# An antibody Fv against a Bacillaceae tetratricopeptide repeat protein

The target is a tetratricopeptide repeat protein from Bacillaceae, possibly a single domain of it.

Target sequence: MTLEEESLLALKEKRYEEALAKLDQLLGYGVQNHEVMIGKLMCLMELNRYKEAQDFCESLLIHKDEHYYHYVHIYLTILFQTSQYQLLMNQVEQELESDLVPAEMKNSSSKLI

Starting Fv: VH: DVQLQESGPSLVKPSQTLSLTCSVTGDSISKEPWSWIRKFPGNRLEYMGYVDYTGVAFYNPSLKSRISITRDTSKNQYYLDLNSVTTEDTATYYCANPDLEYWGQGTLVTVSA VL: DIVLTQSPATLSVTPGNSVSLSCRASQSIGRLLHWYQQKSHESPRLLIKYAYHKASGIPSRFRGRGRGTRFRLSINSVETEDFGMYFCQQALTILYTFGGGTKLEIK

Predicted complex (target, then binder):
Amino acid sequence: MTLEEESLLALKEKRYEEALAKLDQLLGYGVQNHEVMIGKLMCLMELNRYKEAQDFCESLLIHKDEHYYHYVHIYLTILFQTSQYQLLMNQVEQELESDLVPAEMKNSSSKLI
Amino acid sequence: DVQLQESGPSLVKPSQTLSLTCSVTGDSISKEPWSWIRKFPGNRLEYMGYVDYTGVAFYNPSLKSRISITRDTSKNQYYLDLNSVTTEDTATYYCANPDLEYWGQGTLVTVSA
Amino acid sequence: DIVLTQSPATLSVTPGNSVSLSCRASQSIGRLLHWYQQKSHESPRLLIKYAYHKASGIPSRFRGRGRGTRFRLSINSVETEDFGMYFCQQALTILYTFGGGTKLEIK
């Protein structure tokens, strides 16, 4: 079984510390696909390691790739869970202004609602 | 257009696992996250969780020890497993697009001895 | 948890009259609130997204208002096909929550 398959199995079985360790190994080898990124965020959040989750999520938000809005949604959730309400509302205002234009032009389920 | 259809047993005994399938037609499911929602008698809606296109799932904390959401991209299907059910799990179960714009028709599952 | 409180629980109305349904959030959610209609034996139907924006095909008699913690759904001149359940839903966090619903019924 590959390291990627092992990390997904650990996630499926809710062994989050093991999954995080394997995902960090993948990142150390330069494997930076969406699966690894989302998996790490999920593990950190399930382990209540919200500061690490926030820092990692912020690093992902720099790259406005096709997964950007999913990362934004997770980011808002992290800010809610850590009671950072001013930052949360500032981010919501920023994304709603941007998202309103793309939403009017696109029909995509991956967009932040 | 995307169409969603739930399938599975309508009656499950307590302590068993409730297993449902959502079949998707139209667009490929490989790039869209997928949600499960249930509606209890008395009209209360509960968001159960979602699986993203990479296979990483996020679960409602009230269910996370019992719930598994998975997918099979080769069949355009995603699945709900809810372990150790009780009569309190009797509900109509829906699959939906992550922005909840498209819903399946729903399937009533009764948990009864 | 973001709790959405809908009121009233039941609203009886004669067709032709106008109504307003309330949804209150336990904290500010900006405009990240959606409204759904569910008629008997049907799946939920998206009516309003982002507090204000009617979904495709939704009649002009439906209007959403609000921001922050207080939201309303107005139905001008209720028609017989409008009777059913109405739910609000927050979309701020990845694990959505719904209000308890308002039943709109014929008086």

Nothing here has been measured: every structure and every effect on binding is a model's prediction. Binder residues carry H: or L: for the heavy or light chain, and unprefixed residues belong to the target. Numbering runs sequentially along each chain, without an antibody numbering scheme.

The starting design lies across a largely helical surface. In CDR-H2, H:Val56 and H:Phe58 cover Ile38 and Met42, while H:Tyr50 and H:Tyr53 hydrogen-bond to His70 and His67. CDR-L3 runs along His73, Ile74, Thr77, Phe80 and Leu88. At one edge, the framework residue H:Lys64 forms a salt bridge with Glu46. This design is the first running best.

## CDR-H2, CDR-H3 and CDR-L1

With H:F58W + H:P98Y, the binder is expected to bind more tightly. H:Trp58 keeps the phenylalanine's contacts with Ile38 and Met42 and extends to Met45 and Ile74. In CDR-H3, H:Pro98 only grazes Ile113, whereas H:Tyr98 rests against His73 and hydrogen-bonds to it. The pose shifts, rearranging nearby CDR-H2 contacts. Both wider hydrophobic coverage and the new hydrogen bond could help, and their shares cannot be separated. Both mutations are carried forward.

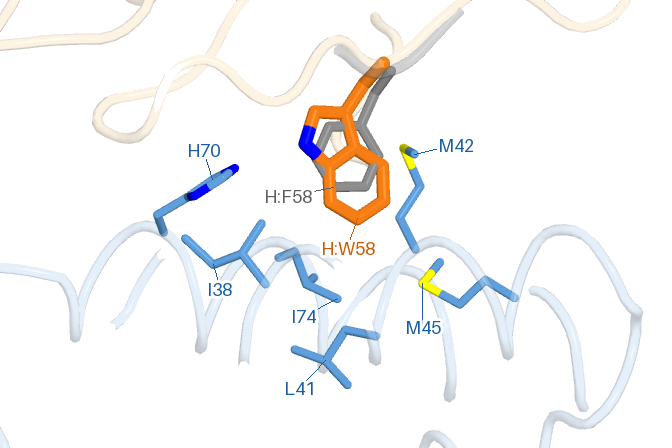
H:F58W among Ile38, Met42, Met45 and Ile74, with the old side chain gray, the new one orange and target residues blue. These views use one predicted model apiece and draw its polar contacts as dashes; the text follows the consensus of the predictions, so the two can differ.

Between the running best and the L:G30S mutant, the better predicted binder is the mutant. L:Gly30 in CDR-L1 hardly reaches Met89, while serine supplies a hydroxyl that hydrogen-bonds to Glu93. A small donor beside a carboxylate plausibly explains the gain, and the mutation is kept.

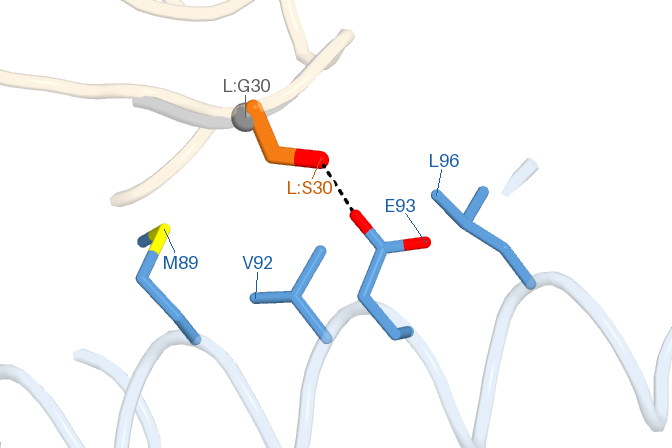
L:G30S near Met89, Val92 and Glu93.

With H:V56L, modelled binding comes out stronger than for the running best. Leucine retains valine's contacts with Ile38 and Met42 and adds Leu11 and Glu35, so the longer side chain appears to fill this mostly nonpolar patch better. Elsewhere, L:His53 gains contact with Met105, and H:Tyr53 loses its hydrogen bond to His67. This mutant becomes the running best.

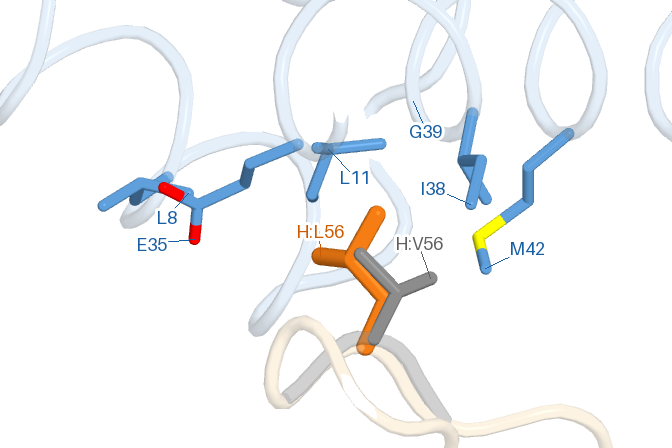
H:V56L beside Leu11, Glu35, Ile38 and Met42.

Compared with the running best, the binder carrying H:Y59F shows essentially no change in predicted affinity. Either ring lies against Lys14, suggesting that the hydroxyl adds little. The contact between L:His53 and Met105 disappears without evident cost. H:Tyr59 stays.

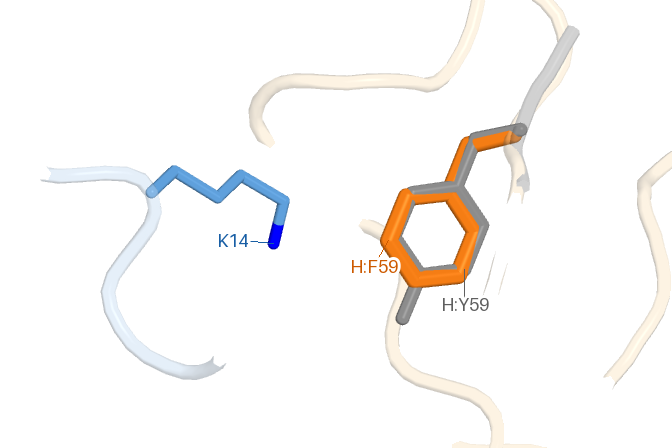
H:Y59F next to Lys14.

The H:Y50F mutant gives predicted parity. The ring still touches His70 but can no longer hydrogen-bond to it. H:Asp52 takes up a hydrogen bond to His70, which may compensate. The contacts of H:Leu56 with Leu11 and of L:His53 with Met105 lapse, and the running best is unchanged.

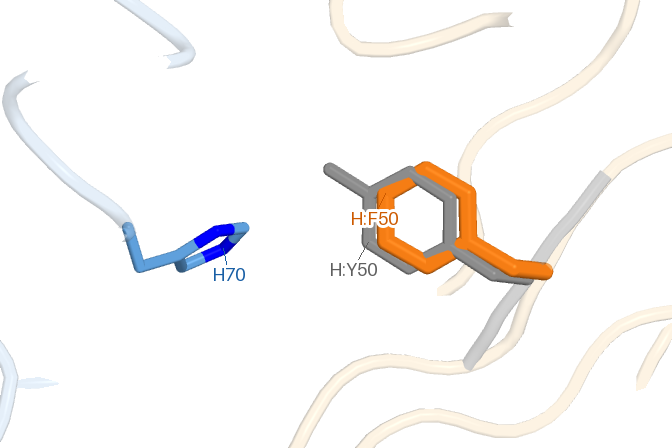
H:Y50F next to His70.

## CDR-L3 and the surrounding loops

With L:R31T + L:L92F, the binder is expected to bind far less tightly. In the running best, L:Arg31 brushes Leu96 and Val101, and L:Leu92 in CDR-L3 sits against Leu88 and Met89. The mutant cannot be placed reliably on the target, so its contacts are unknown. A rigid phenyl ring may crowd the leucine's site, but the arginine is also gone. Neither mutation is kept.

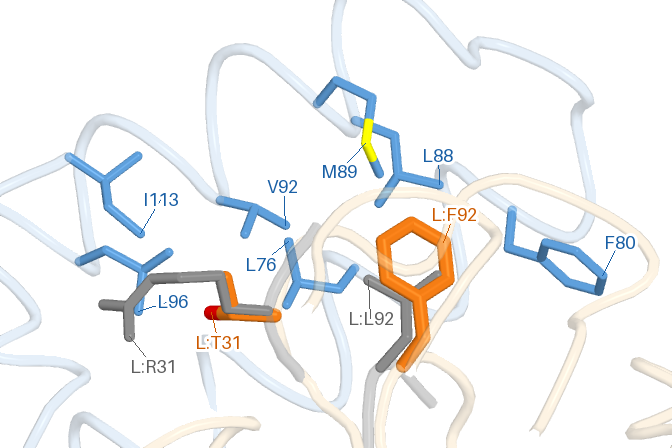
L:R31T + L:L92F laid onto the earlier design's pose, near Leu88, Met89, Val92 and Leu96.

Of the running best and the L:L92K mutant, the better predicted binder is the running best, by a wide margin. Again the model finds no dependable binding position, this time from a single change. Lysine would bring a charge to the nonpolar Leu88 and Met89, and the cost of burying it is a likely cause.

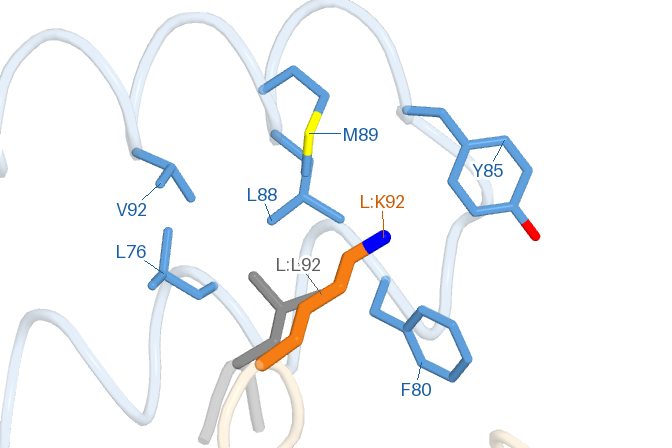
L:L92K laid onto the earlier design's pose, near Phe80, Leu88 and Met89.

With H:W58I + L:L92V, computed binding comes out far weaker than for the running best. H:Ile58 gives up the tryptophan's spread over Ile38, Met45 and Ile74 and only skims Met42. L:Val92 keeps Leu88 and makes a backbone hydrogen bond to His73, but loses Met89. Shrinking both side chains probably leaves hydrophobic surface uncovered, though the loss cannot be assigned to either alone. The pair is dropped.

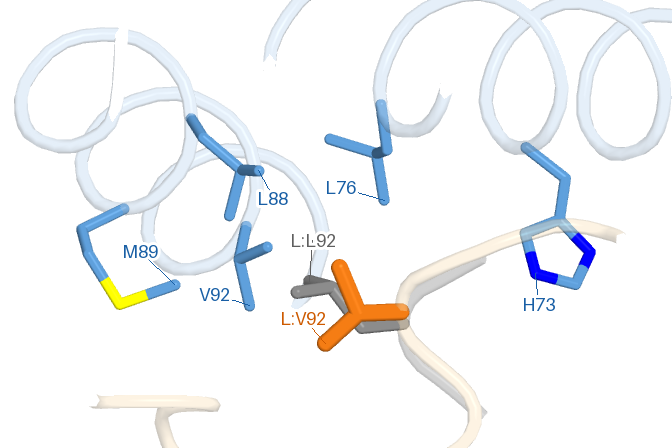
L:L92V near His73, Leu88 and Met89.

Relative to the running best, the binder carrying H:Y53T + L:H53T shows a large loss of predicted affinity. H:Tyr53 lies against His67 and His70, whereas threonine makes only glancing contact with His34 and His67. In CDR-L2, L:Thr53 loses Met105. The pose shifts, pulling H:Leu56 off Met42 and H:Trp58 off Ile38 and Met45. The tyrosine may help seat CDR-H2, but it is not tested alone. Both original residues stay.

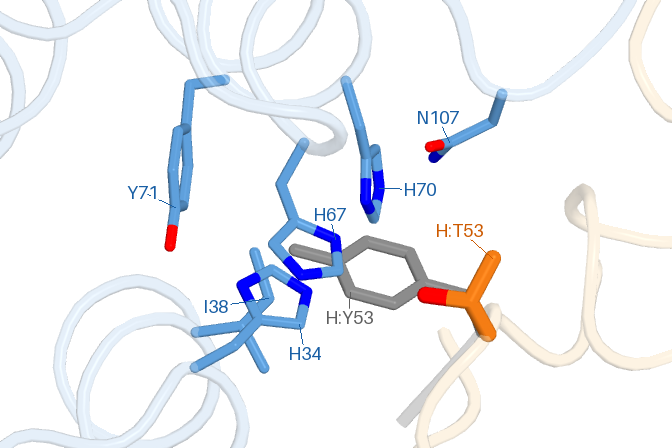
H:Y53T near His34, His67 and His70.

For L:S28G, the prediction is roughly equal affinity. Serine and glycine both have only marginal contact with Met89, so this CDR-L1 side chain seems to offer the target little. L:Ser28 remains.

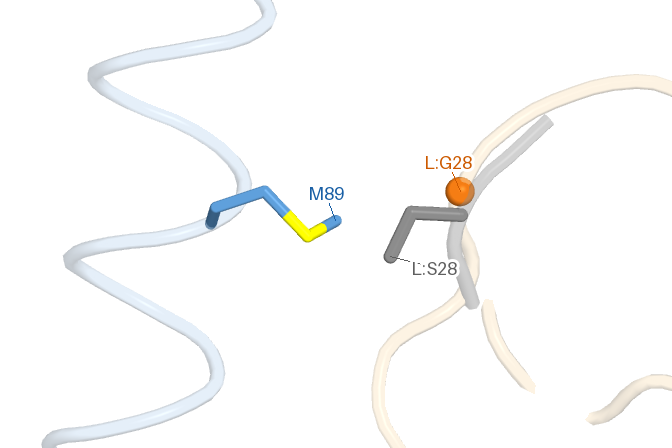
L:S28G near Met89.

With L:I94Y, the binder is expected to bind less tightly. Like isoleucine, tyrosine contacts His73, Ile74 and Thr77 and keeps the backbone hydrogen bond to Thr77. L:His53 loses Met105, but new contacts appear elsewhere, including a hydrogen bond from L:Gln27 to Tyr85. The contacts do not explain the decline, and L:Ile94 is retained.

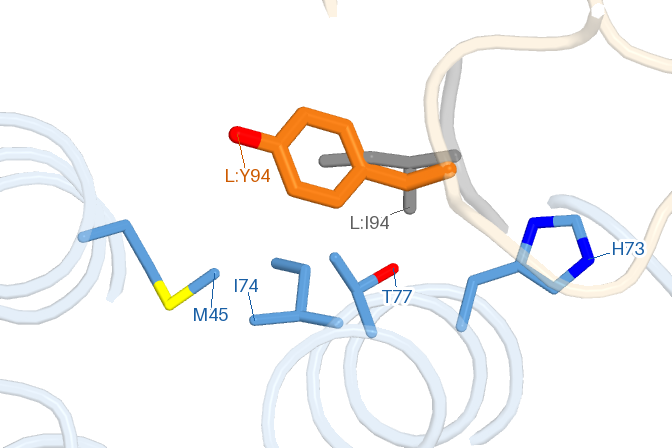
L:I94Y beside His73, Ile74 and Thr77.

Between the running best and the L:T93V mutant, neither is clearly the better predicted binder. Valine has nearly the shape of threonine, keeps its contacts with Thr77 and Phe80, and shows a backbone hydrogen bond to His73. Shape seems to matter more than the hydroxyl here. The mutation is not adopted.

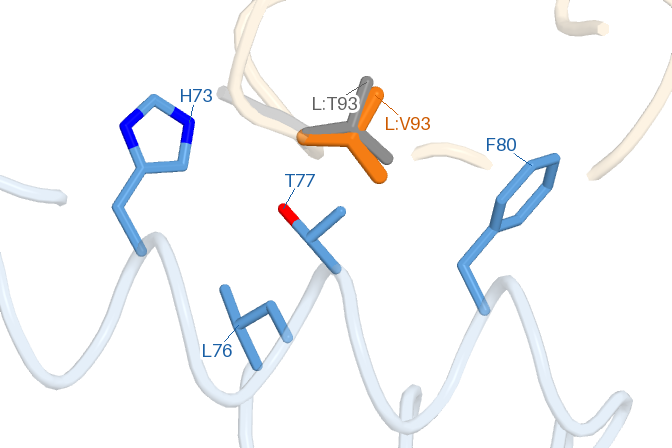
L:T93V beside His73, Thr77 and Phe80.

## The Lys14 edge, the Met105 flank and CDR-L3

With H:Y59D, predicted binding comes out about equal to the running best. Aspartate replaces the ring's contact with Lys14 by a salt bridge, while H:Leu56 loses touch with Glu35. An ion pair at the edge of an interface competes with water, which may be why it does no better than either aromatic residue. H:Tyr59 stays.

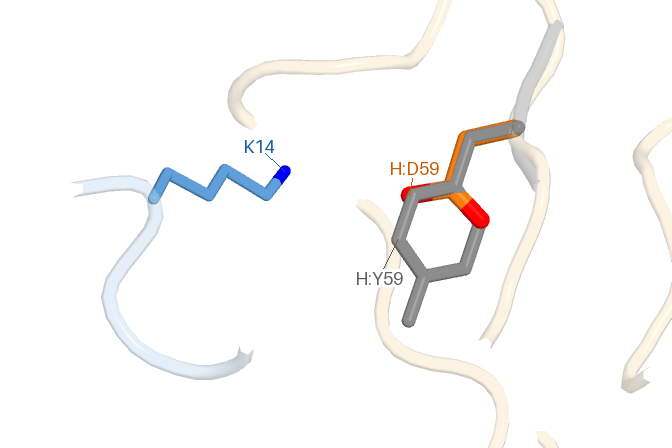
H:Y59D next to Lys14.

Against the running best, the binder carrying L:H53T + L:I94L shows a steep fall in predicted affinity. The original residues touch Met105 and the His73, Ile74 and Thr77 cluster, respectively, but the mutant yields no trustworthy complex to compare. Other mutants lose the Met105 contact harmlessly, which casts suspicion on leucine's different branching. However, L:H53T appears in both this and an earlier large loss, so the cause stays open. Neither mutation is kept.

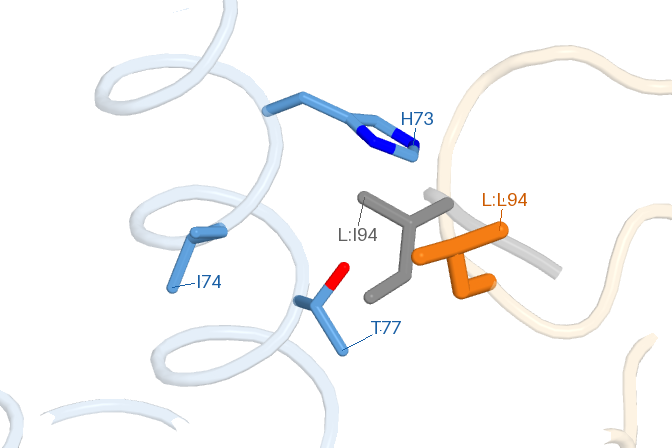
L:I94L with His73, Ile74 and Thr77.

The H:A57I + L:K49L mutant gives a large predicted loss. H:Ile57 in CDR-H2 only grazes Met42, as alanine does, and the framework change to L:Leu49 removes a faint contact with Met105. H:Leu56 also loses Met42, and L:His53 loses Met105. Extra bulk between H:Leu56 and H:Trp58 might disturb the loop, but these modest changes do not fully account for the drop. The pair is set aside.

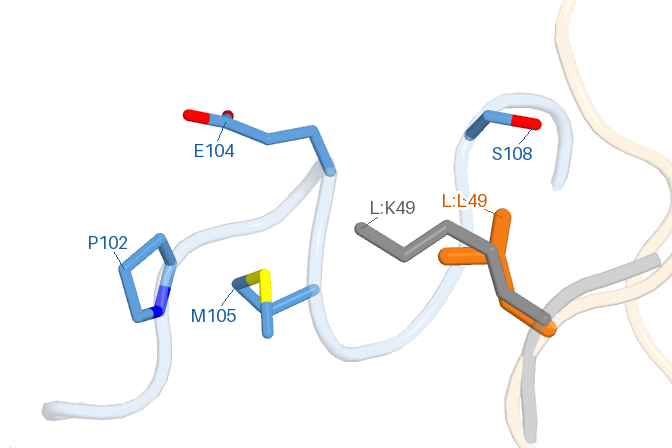
L:K49L near Pro102, Glu104 and Met105.

With L:L32M, the binder is expected to bind about as tightly. Methionine in CDR-L1 preserves leucine's contact with Val92 and reaches Leu96, while L:His53 lets go of Met105. Either nonpolar side chain appears adequate, and L:Leu32 remains.

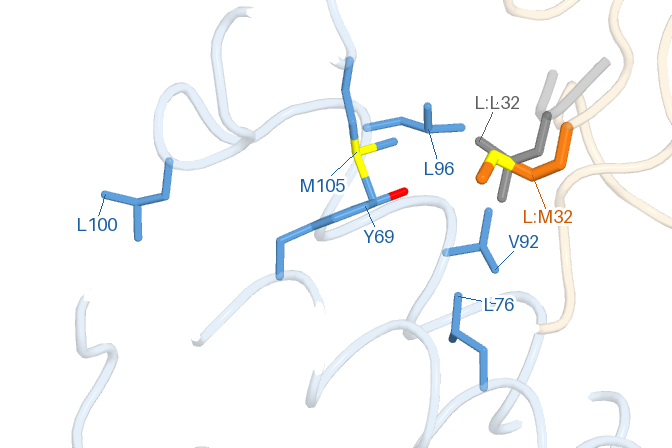
L:L32M near Val92, Leu96 and Met105.

Comparing the running best with the L:Y50F mutant, the prediction favors neither. This CDR-L2 ring moves its contact from Met105 to Leu112 and Ile113 at the target's C-terminus. One nonpolar contact seems to substitute for another, and the tyrosine is kept.

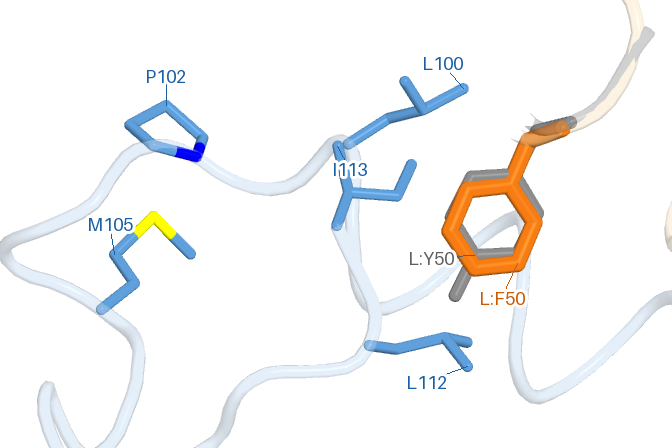
L:Y50F near Met105, Leu112 and Ile113.

With L:L92A, modelled binding comes out much weaker than for the running best, and no reliable pose emerges. A methyl group is probably too short to cover Leu88 and Met89 as leucine does. Since alanine adds no charge, this suggests that the site needs filling as well as a nonpolar partner. L:Leu92 stays.

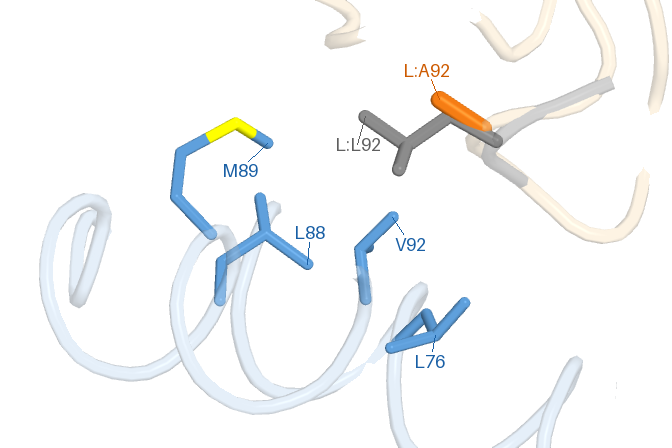
L:L92A laid onto the earlier design's pose, near Leu88, Met89 and Val92.

## The resulting complex

The best design overall carries H:V56L + H:F58W + H:P98Y + L:G30S. It is predicted to bind far better than the start, with a confidently modelled interface. In this complex Glu93 forms a salt bridge with the framework residue L:Arg67, and the L:Ser30 hydrogen bond is not evident, so the explanation for serine's benefit remains tentative.

Final Fv: VH: DVQLQESGPSLVKPSQTLSLTCSVTGDSISKEPWSWIRKFPGNRLEYMGYVDYTGLAWYNPSLKSRISITRDTSKNQYYLDLNSVTTEDTATYYCANYDLEYWGQGTLVTVSA VL: DIVLTQSPATLSVTPGNSVSLSCRASQSISRLLHWYQQKSHESPRLLIKYAYHKASGIPSRFRGRGRGTRFRLSINSVETEDFGMYFCQQALTILYTFGGGTKLEIK

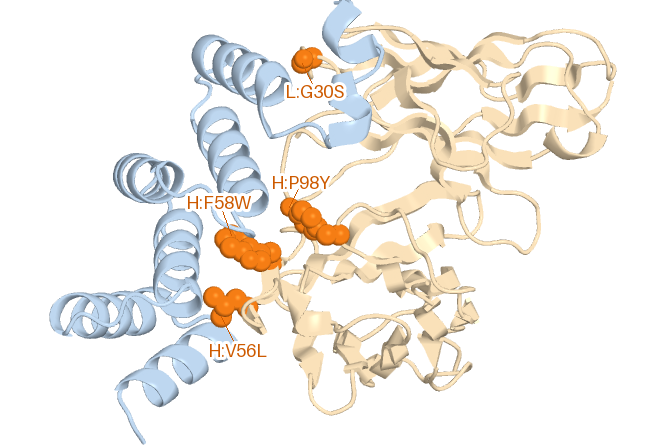
The whole final complex, with the target pale blue, the binder pale orange and side chains that differ from the start as orange spheres.

## What the target wants from a binder

The predictions favor well-fitted hydrophobic side chains on two patches. Around Ile38 and Met42, they favor H:Leu56, reaching toward Leu11, and the broad ring of H:Trp58, reaching Met45 and Ile74. At Leu88 and Met89, they favor L:Leu92, where a charged or very small replacement is enough for a large predicted loss.

Between these patches, the favored design meets His67, His70 and His73 with aromatic rings and hydrogen-bonding groups from H:Tyr50, H:Tyr53 and H:Tyr98, and sets L:Ile94 against Ile74 and Thr77. Near Glu93, serine is preferred to glycine at L:30. Support for H:Trp58, H:Tyr98 and H:Tyr53 comes only from paired mutations.

Conservative changes at H:50, L:28, L:32, L:50 and L:93 leave predicted affinity about level, as does phenylalanine or aspartate at H:59. The predictions argue against lysine or alanine at L:92, tyrosine at L:94 and, less certainly, shrinking the aromatic residues at H:53 and H:58.